# Substitutions in a minibinder against salmon Vps8

The starting design is a 64-residue minibinder with two helices laid against a largely helical face of its target, vacuolar protein sorting-associated protein 8 homolog (Vps8), isoform X1, from Salmo salar. All structures and binding effects described here are computed, not measured.

Target sequence: MMDSVENCLIHLDITSLDIQQVVQMCWDNQLYDAMIYVFNRGMNDYINPMEKLFQVIGPPLREGKALTDEQVVMGNKLLVYISCSLAGRAYPLGDIPEDLVSQVKNQVLVCIRDRFLE

Starting design: MKKKKLKKQVKENKKVVDELIEEIEEEYEEFEDEDDDEDEEEIEEIKEVLKEFKKLLDLFEARL

Predicted complex (target, then binder):
Amino acid sequence: MMDSVENCLIHLDITSLDIQQVVQMCWDNQLYDAMIYVFNRGMNDYINPMEKLFQVIGPPLREGKALTDEQVVMGNKLLVYISCSLAGRAYPLGDIPEDLVSQVKNQVLVCIRDRFLE
Amino acid sequence: MKKKKLKKQVKENKKVVDELIEEIEEEYEEFEDEDDDEDEEEIEEIKEVLKEFKKLLDLFEARL
Repeated sequence: MMDSVENCLIHLDITSLDIQQVVQMCWDNQLYDAMIYVFNRGMNDYINPMEKLFQVIGPPLREGKALTDEQVVMGNKLLVYISCSLAGRAYPLGDIPEDLVSQVKNQVLVCIRDRFLE
Repeated sequence: MKKKKLKKQVKENKKVVDELIEEIEEEYEEFEDEDDDEDEEEIEEIKEVLKEFKKLLDLFEARL
């Protein structure tokens, strides 16, 4: 059922949707891949999805606490997302448009510096 | 998702990230050989960010 919802969202014309409401719906329903898609393709925003994922896993990591299974899934998505972005690739498949690759790499590196490392 | 499979996947992803970081560091070392002082400061900042990111990856793996 969740996979069917994600497939429907990917096929919709996202320029005709209230993008903020779509993002919130994805987040509330744990549809993280769809959320990333909407941010990247619908908003040209490569940073907010990684920040949202880090908000969940960052605190327990800094406190030395165990992660729940869901937090491990979210953390793995964050790792893959960062790897893709630094390699110039889109999450989870495809390529970032060539004219955006350098910009996205720099934004991701700055986000890591400013948000992850304090 | 099975806990054992997820842990294996995370370890594999960390290895890929470590290799990517090394490639980026090597790329910037080549850039250093051709460059002025301002580029050297930027390269050093990037290396420090990547080093700290590796520490975060180690911390994530330890908390699985």

On the binder's first helix, L6, N13 and L20 meet target V72, V80 and S83/L86, respectively. On the second, E45 forms a salt bridge with target R113, while V49, F53, L56, L57 and F60 cover a mostly hydrophobic stretch. Each step alters the working design, meaning the best so far, and is compared with it.

## Step 1: K2R/E30Q/F60Y

Binder K2 and E30 make no lasting contact, while F60 sits against target L67, V72, G75, N76 and L79. Placed in the working design, these substitutions seem unfavorable to predicted binding. No reliable pose emerges, so contacts cannot explain the loss, and the starting design stays.

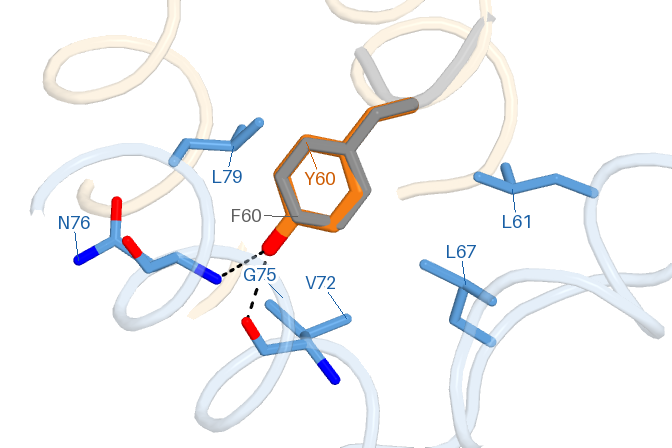
F60Y near target L67, V72, N76 and L79, with the old side chain gray, the new one orange and target residues blue. Here and below, any dashes link polar atoms that lie close in one sampled model; the discussion ignores those that don't recur across predictions.

## Step 2: L6E/V49L/R63Y

Binder L6 touches target V72, V49 touches target I112 and R113, and R63 lies along target L61 and L67, hydrogen bonding to the backbone of target G64. What this set does is reduce predicted binding. Its placement is uncertain, though a charge beside the nonpolar target V72 may be costly.

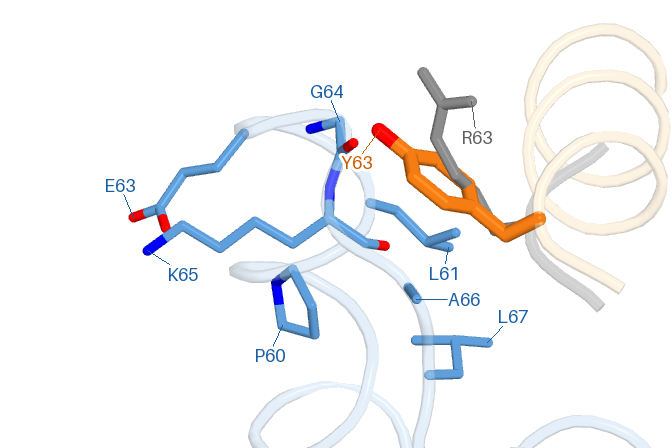
R63Y, overlaid on the earlier pose, near target L61, G64 and L67.

## Step 3: L20Q/V49E/F60Y

Binder L20 rests on target S83 and L86, V49 on target I112 and R113, and F60 in the pocket between target L67 and L79. Applied together, the substitutions are predicted to be highly beneficial, and the variant becomes the working design.

Q20 keeps the leucine's contacts and adds a hydrogen bond to the backbone of target S83. E49 touches target L117 and takes over from E45 in the salt bridge with target R113. Y60 reaches target I57 and L61 and hydrogen bonds to the backbone of target V72 and N76. Elsewhere, binder K3 pairs with target D69, L6 gains target V73 and V17 gains target I82, while L56 leaves target F116.

The likely benefit is that polar groups find partners while much of the nonpolar contact survives. No substitution earns the credit alone, and F60Y was also part of the loss in step 1.

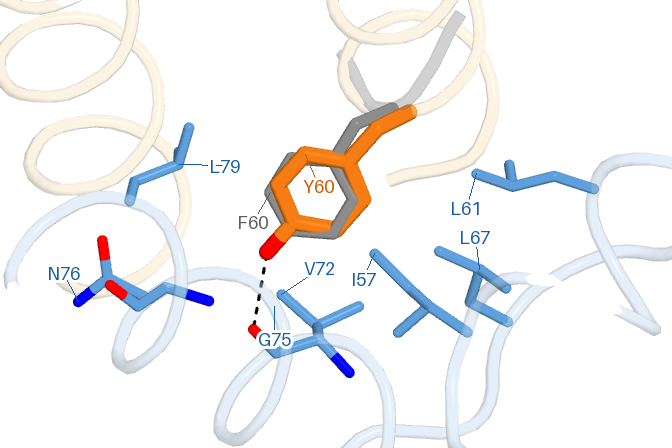
F60Y among target I57, L61, L67, V72, N76 and L79.

## Step 4: Q20S/E49I/F53L

Binder Q20 bonds to target S83, E49 pairs with target R113, and F53 contacts target I82, I112 and F116. With these substitutions, the binder is expected to fall far short of the working design. No dependable pose is found. Isoleucine cannot form the salt bridge, and the smaller serine and leucine may leave gaps.

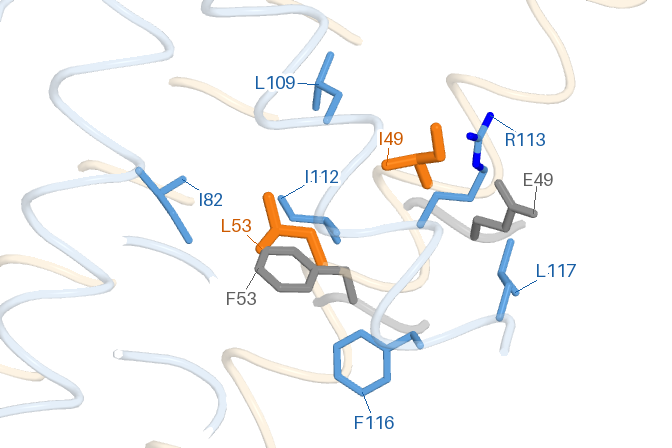
E49I and F53L near target I82, I112, R113 and F116.

## Step 5: L6W/N13D/E27Y

Binder L6 touches target V72, V73 and N76, N13 hydrogen bonds to target N76, and E27 pairs with target K105. In this variant, the predicted interaction is greatly weakened and the pose unresolved. Tryptophan may be too bulky, aspartate lacks asparagine's hydrogen bond donor, and tyrosine gives up the charge.

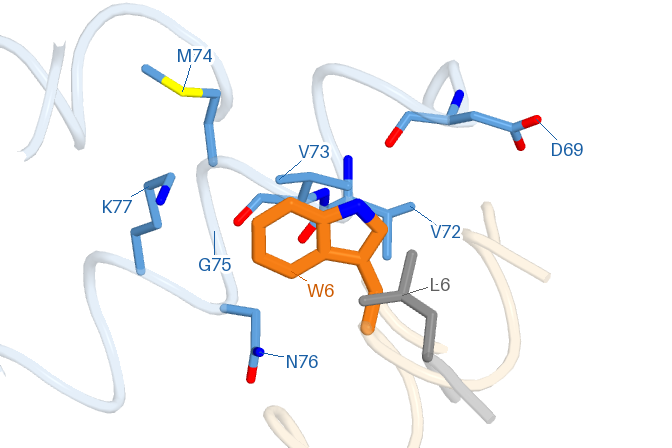
L6W, overlaid on the earlier pose, near target V72, V73 and N76.

## Step 6: V10I/L56A/Y60F

Binder V10 touches target N76, L56 touches target F54, and Y60 bonds to the backbone of target V72 and N76. In the working design, this combination seems highly unfavorable to predicted binding. The model cannot place it securely. Losing the tyrosine hydroxyl and most of the leucine side chain could both contribute.

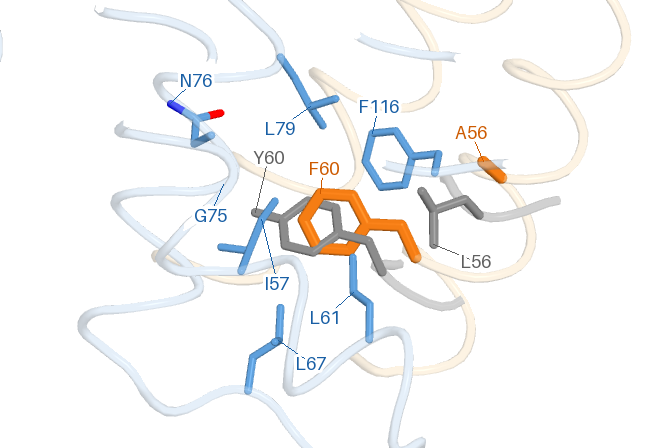
Y60F and L56A near target I57, L61, N76 and L79.

## Step 7: K3E/E27Q/E49Q

Binder K3, E27 and E49 form salt bridges with target D69, K105 and R113, respectively. What these substitutions do is sharply reduce predicted binding. There is no trustworthy pose, but lost charge pairing is a plausible cause: glutamine is neutral, and E3 would repel target D69.

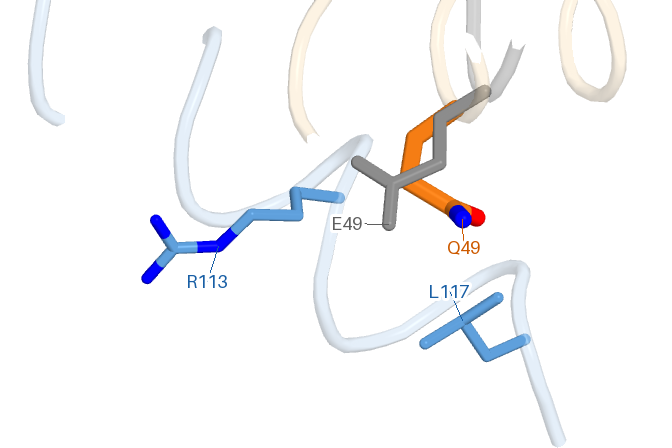
E49Q beside target R113 and L117.

## Step 8: E42I/L57F/Y60F

Binder E42 grazes target R113, L57 touches target L79, and Y60 hydrogen bonds within its pocket. Applied to this binder, the set is predicted to be highly detrimental.

I42 makes no lasting contact, F57 spreads over target L78, L79 and I82, and binder R63 gains a bond to the backbone of target L61. F60 stays in the pocket but loses the backbone hydrogen bonds and its contact with target L61. This suggests that added nonpolar contact does not make up for the hydroxyl, although Y60F is not tested alone.

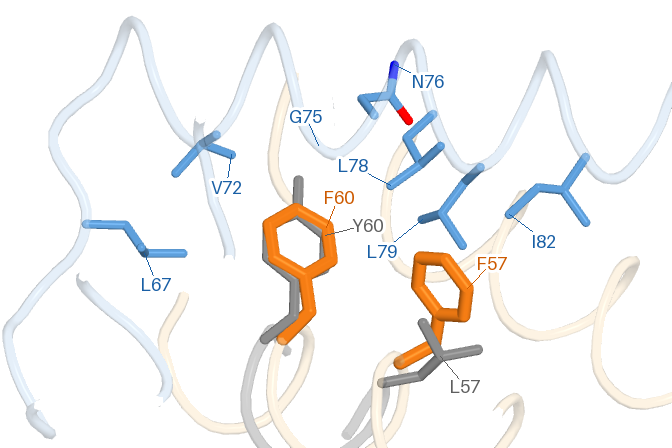
Y60F and L57F near target V72, N76, L78, L79 and I82.

## Step 9: K3M/N13K/Q20E

Binder K3 pairs with target D69, while N13 and Q20 hydrogen bond to target N76 and S83. Carrying these substitutions, the binder is expected to badly underperform the working design. Its position is uncertain. Methionine removes a charge pair, and glutamate, unlike glutamine, normally cannot donate a hydrogen bond to a backbone carbonyl.

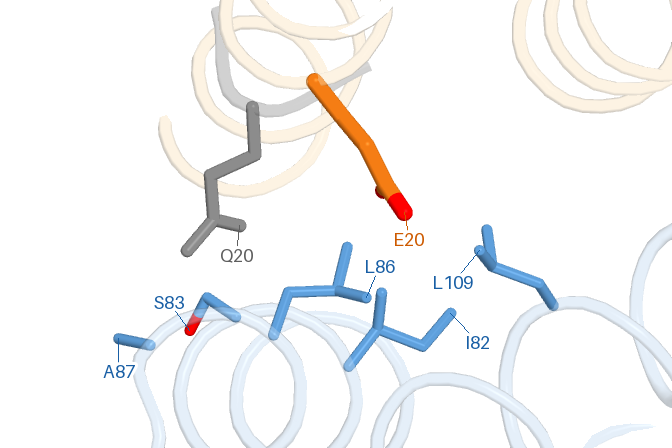
Q20E, overlaid on the earlier pose, near target S83 and L86.

## Step 10: Q20A/I46Q/F53Y

Binder Q20 meets target S83 and L86, I46 brushes target R113, and F53 lies against target I82, I112 and F116. In this variant, the modelled interaction is much weaker, with no clear pose. Alanine forfeits the side-chain hydrogen bond, and a hydroxyl at binder position 53 may lack a partner among its nonpolar neighbors.

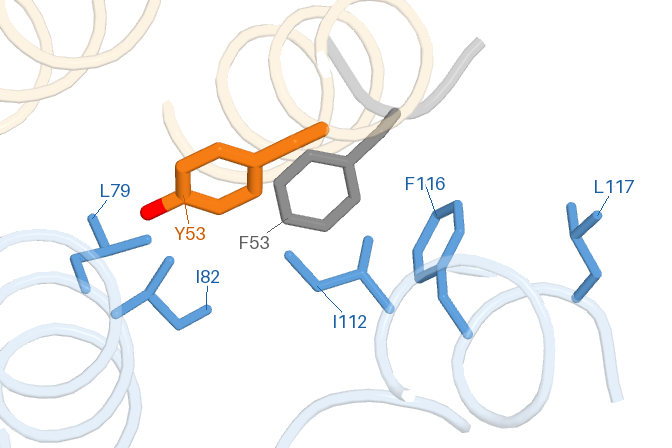
F53Y near target I82, I112 and F116.

## Step 11: Q20G/Y60K/R63Y

Binder Q20 bonds to target S83, Y60 fills its pocket, and R63 runs along target L61, G64 and L67. These substitutions seem strongly unfavorable to predicted binding. The complex is poorly defined. Glycine tends to destabilize helices, and lysine would bring a charge into a largely hydrophobic pocket.

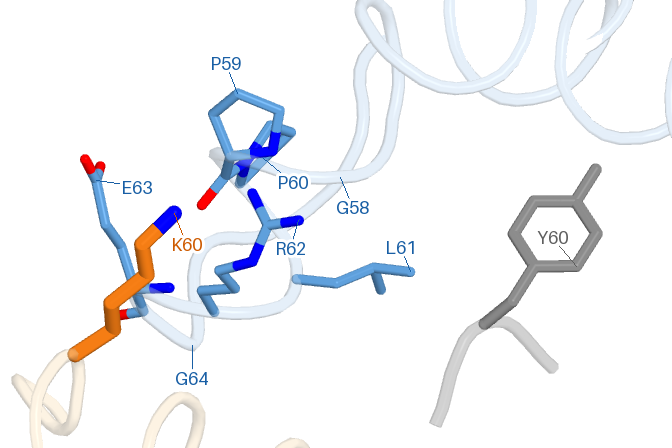
Y60K, overlaid on the earlier pose, near target P60, L61 and G64.

## Step 12: I46Q/F53G/L56I

Binder I46 lightly contacts target R113, F53 covers target I82, I112 and F116, and L56 meets target F54. What this set does is cut predicted binding steeply. No pose is convincing, but removing the central aromatic ring would probably leave a cavity.

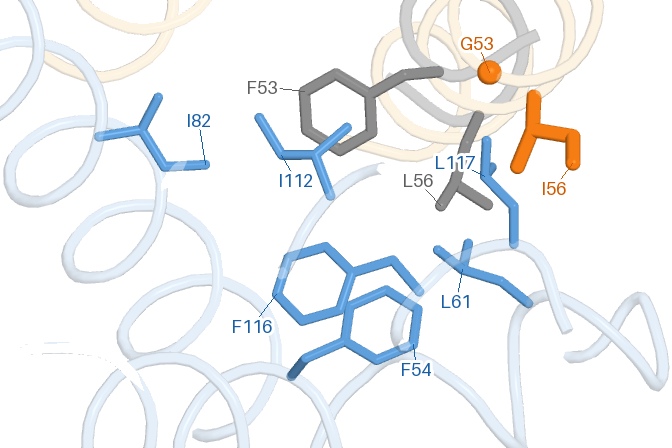
L56I and F53G, overlaid on the earlier pose, near target F54, I82, I112 and F116.

## Step 13: V10F/F53Y/L59K

Binder V10 touches target N76, F53 occupies the patch around target I112, and L59 skims target L61. Applied together, the substitutions are predicted to be very detrimental, and the binder's placement is unclear. F53Y recurs from step 10, again suggesting an unsatisfied hydroxyl, though F10 could also crowd target N76.

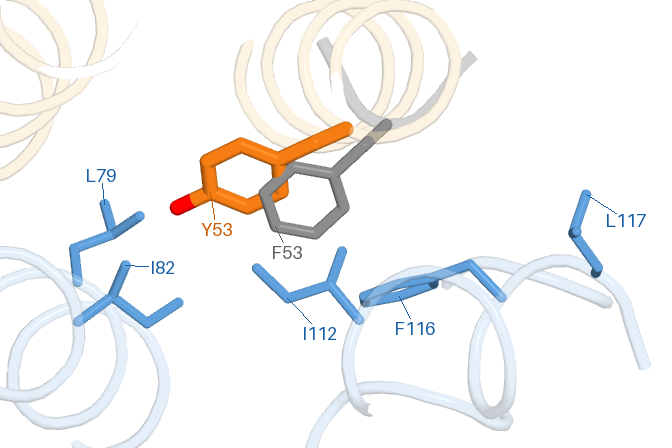
F53Y beside target L79, I82, I112 and F116.

## Step 14: N13E/I24V/E52K

Binder N13 bonds to target N76, I24 touches target L86, K105 and L109, and E52 touches target L117. With these substitutions, the binder is expected to trail the working design widely. The pose is unreliable. Every charged replacement for N13 has come in a losing set, so a neutral amide may suit this spot beside target L79.

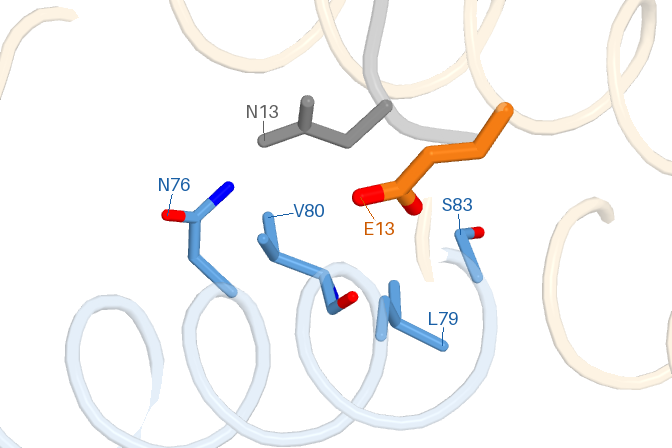
N13E near target N76, L79 and V80.

## Step 15: K14E/E49Q/L59F

Binder K14 and L59 only graze target L79 and L61, whereas E49 forms the salt bridge with target R113. In this variant, the computed interaction is severely weakened and no firm pose appears. Since the other positions make little contact, suspicion falls on the lost charge at binder position 49.

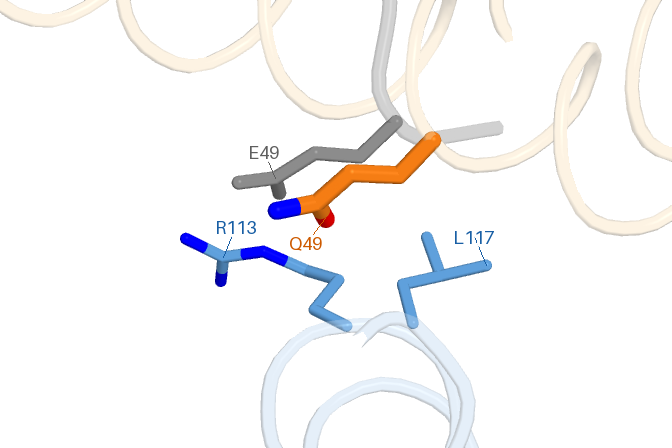
E49Q, overlaid on the earlier pose, beside target R113 and L117.

## Step 16: L6Y/V10L/R63I

Binder L6 and V10 flank target N76, and R63 lies along target L61, G64 and L67. In the working design, these substitutions seem very unfavorable to predicted binding. The model settles on no dependable arrangement. Larger side chains at binder positions 6 and 10 may push the first helix away.

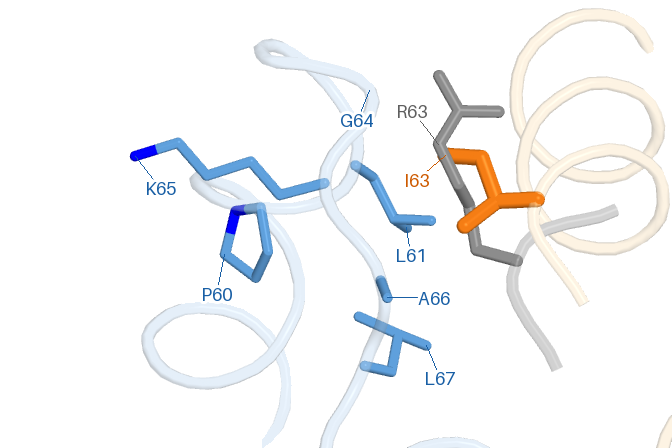
R63I near target L61, G64 and L67.

## Step 17: V10I/E49L/R63Q

Binder V10 touches target N76, E49 pairs with target R113, and R63 contacts target L61, G64 and L67. What the combination does is greatly reduce predicted binding. The pose is again in doubt. As with the other replacements of E49, the missing salt bridge is a reasonable suspect.

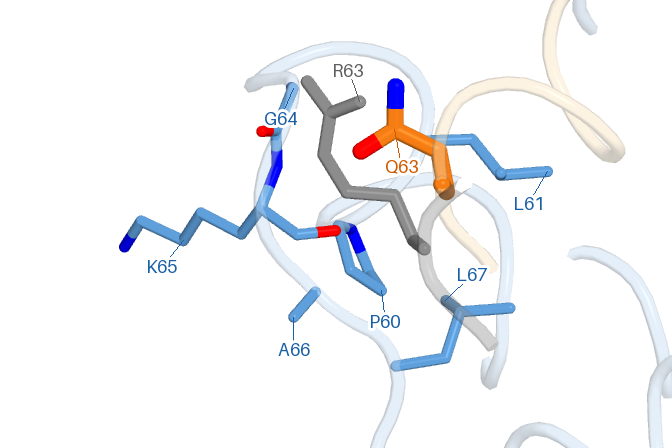
R63Q near target L61, A66 and L67.

## Step 18: V10I/E49K/E52I

Binder V10 meets target N76, E49 pairs with target R113, and both E49 and E52 touch target L117. Applied to this binder, the set is predicted to be strongly detrimental. No secure pose results, and K49 would probably repel target R113. V10I, shared with steps 6 and 17, may also contribute.

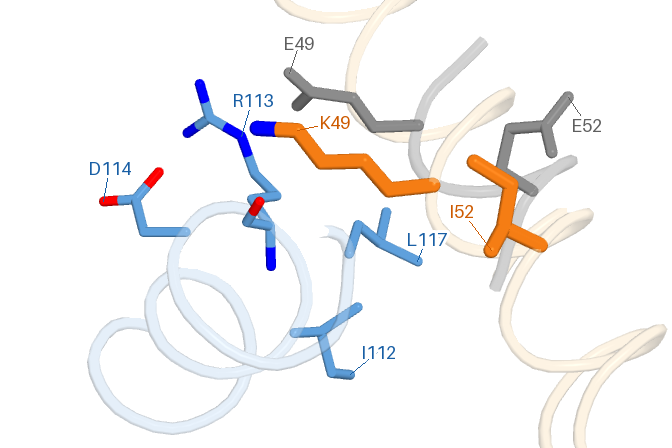
E49K and E52I, overlaid on the earlier pose, near target R113 and L117.

## Step 19: K2R/D58S/R63Q

Binder K2 and D58 have no persistent contacts, and R63 lies along target L61, G64 and L67. With these substitutions, the binder is expected to outbind the working design, and it takes its place.

R2 forms a salt bridge with target D69, touches target V72 and hydrogen bonds to the backbone of target L67. Q63 bonds to that backbone too and contacts target L61 and A66, while S58 stays out of contact. Binder Q9 gains a hydrogen bond to target N76, and L64 leaves target V72.

The gain plausibly comes from both ends of the binder gripping the same target loop. K2R and R63Q each appeared in a losing set earlier, so their value may depend on the accompanying residues.

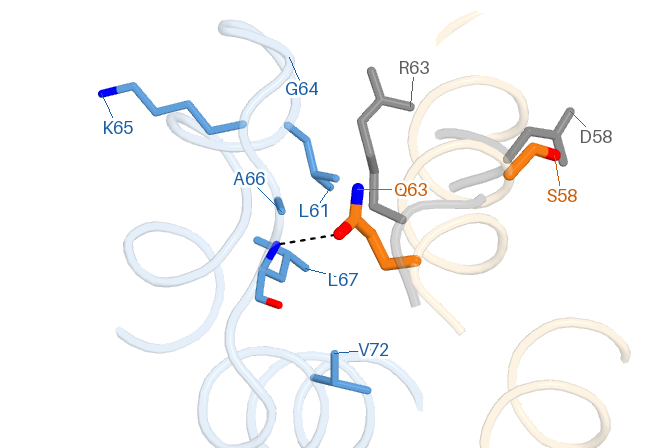
R63Q and D58S, with target L61, A66, L67 and V72.

## The final design and what the target wants

The best design is that of step 19, carrying K2R/L20Q/V49E/D58S/F60Y/R63Q. It is predicted to bind far better than the start, with a confidently modelled interface.

Final design: MRKKKLKKQVKENKKVVDEQIEEIEEEYEEFEDEDDDEDEEEIEEIKEELKEFKKLLSLYEAQL

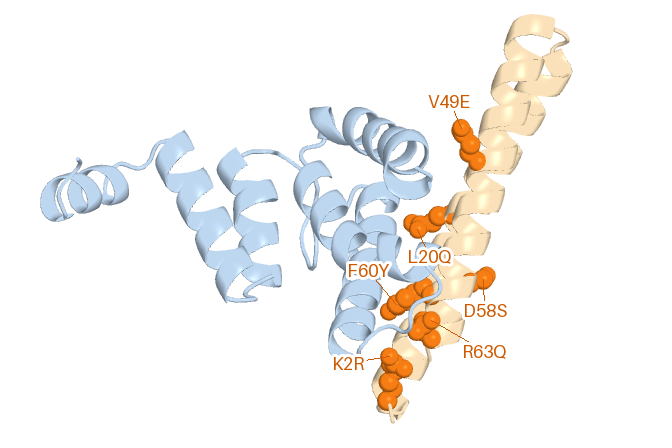
The final complex, with the target pale blue, the binder pale orange and side chains that differ from the start as orange spheres.

The predictions favor a hydrophobic center secured by well-placed polar groups, although no substitution is tested alone. Binder F53 covers target I82, I112, F116 and L117, supported by the aliphatic binder residues L6, V10, V17, I24, L56 and L57. At binder position 60 they favor tyrosine, whose ring fills the pocket while its hydroxyl reaches the backbone of target V72 and N76.

Around this center, the favored charges are glutamate at binder position 49, facing target R113, and arginine at position 2, facing target D69. Neutral amides suit the other polar sites: binder Q9 and N13 for target N76, Q20 for the backbone of target S83, and Q63 for that of target L67.

The predictions argue against neutralizing or reversing binder E49, replacing Y60, shrinking or hydroxylating F53, charging N13 or Q20, shortening Q20, and enlarging L6 or V10.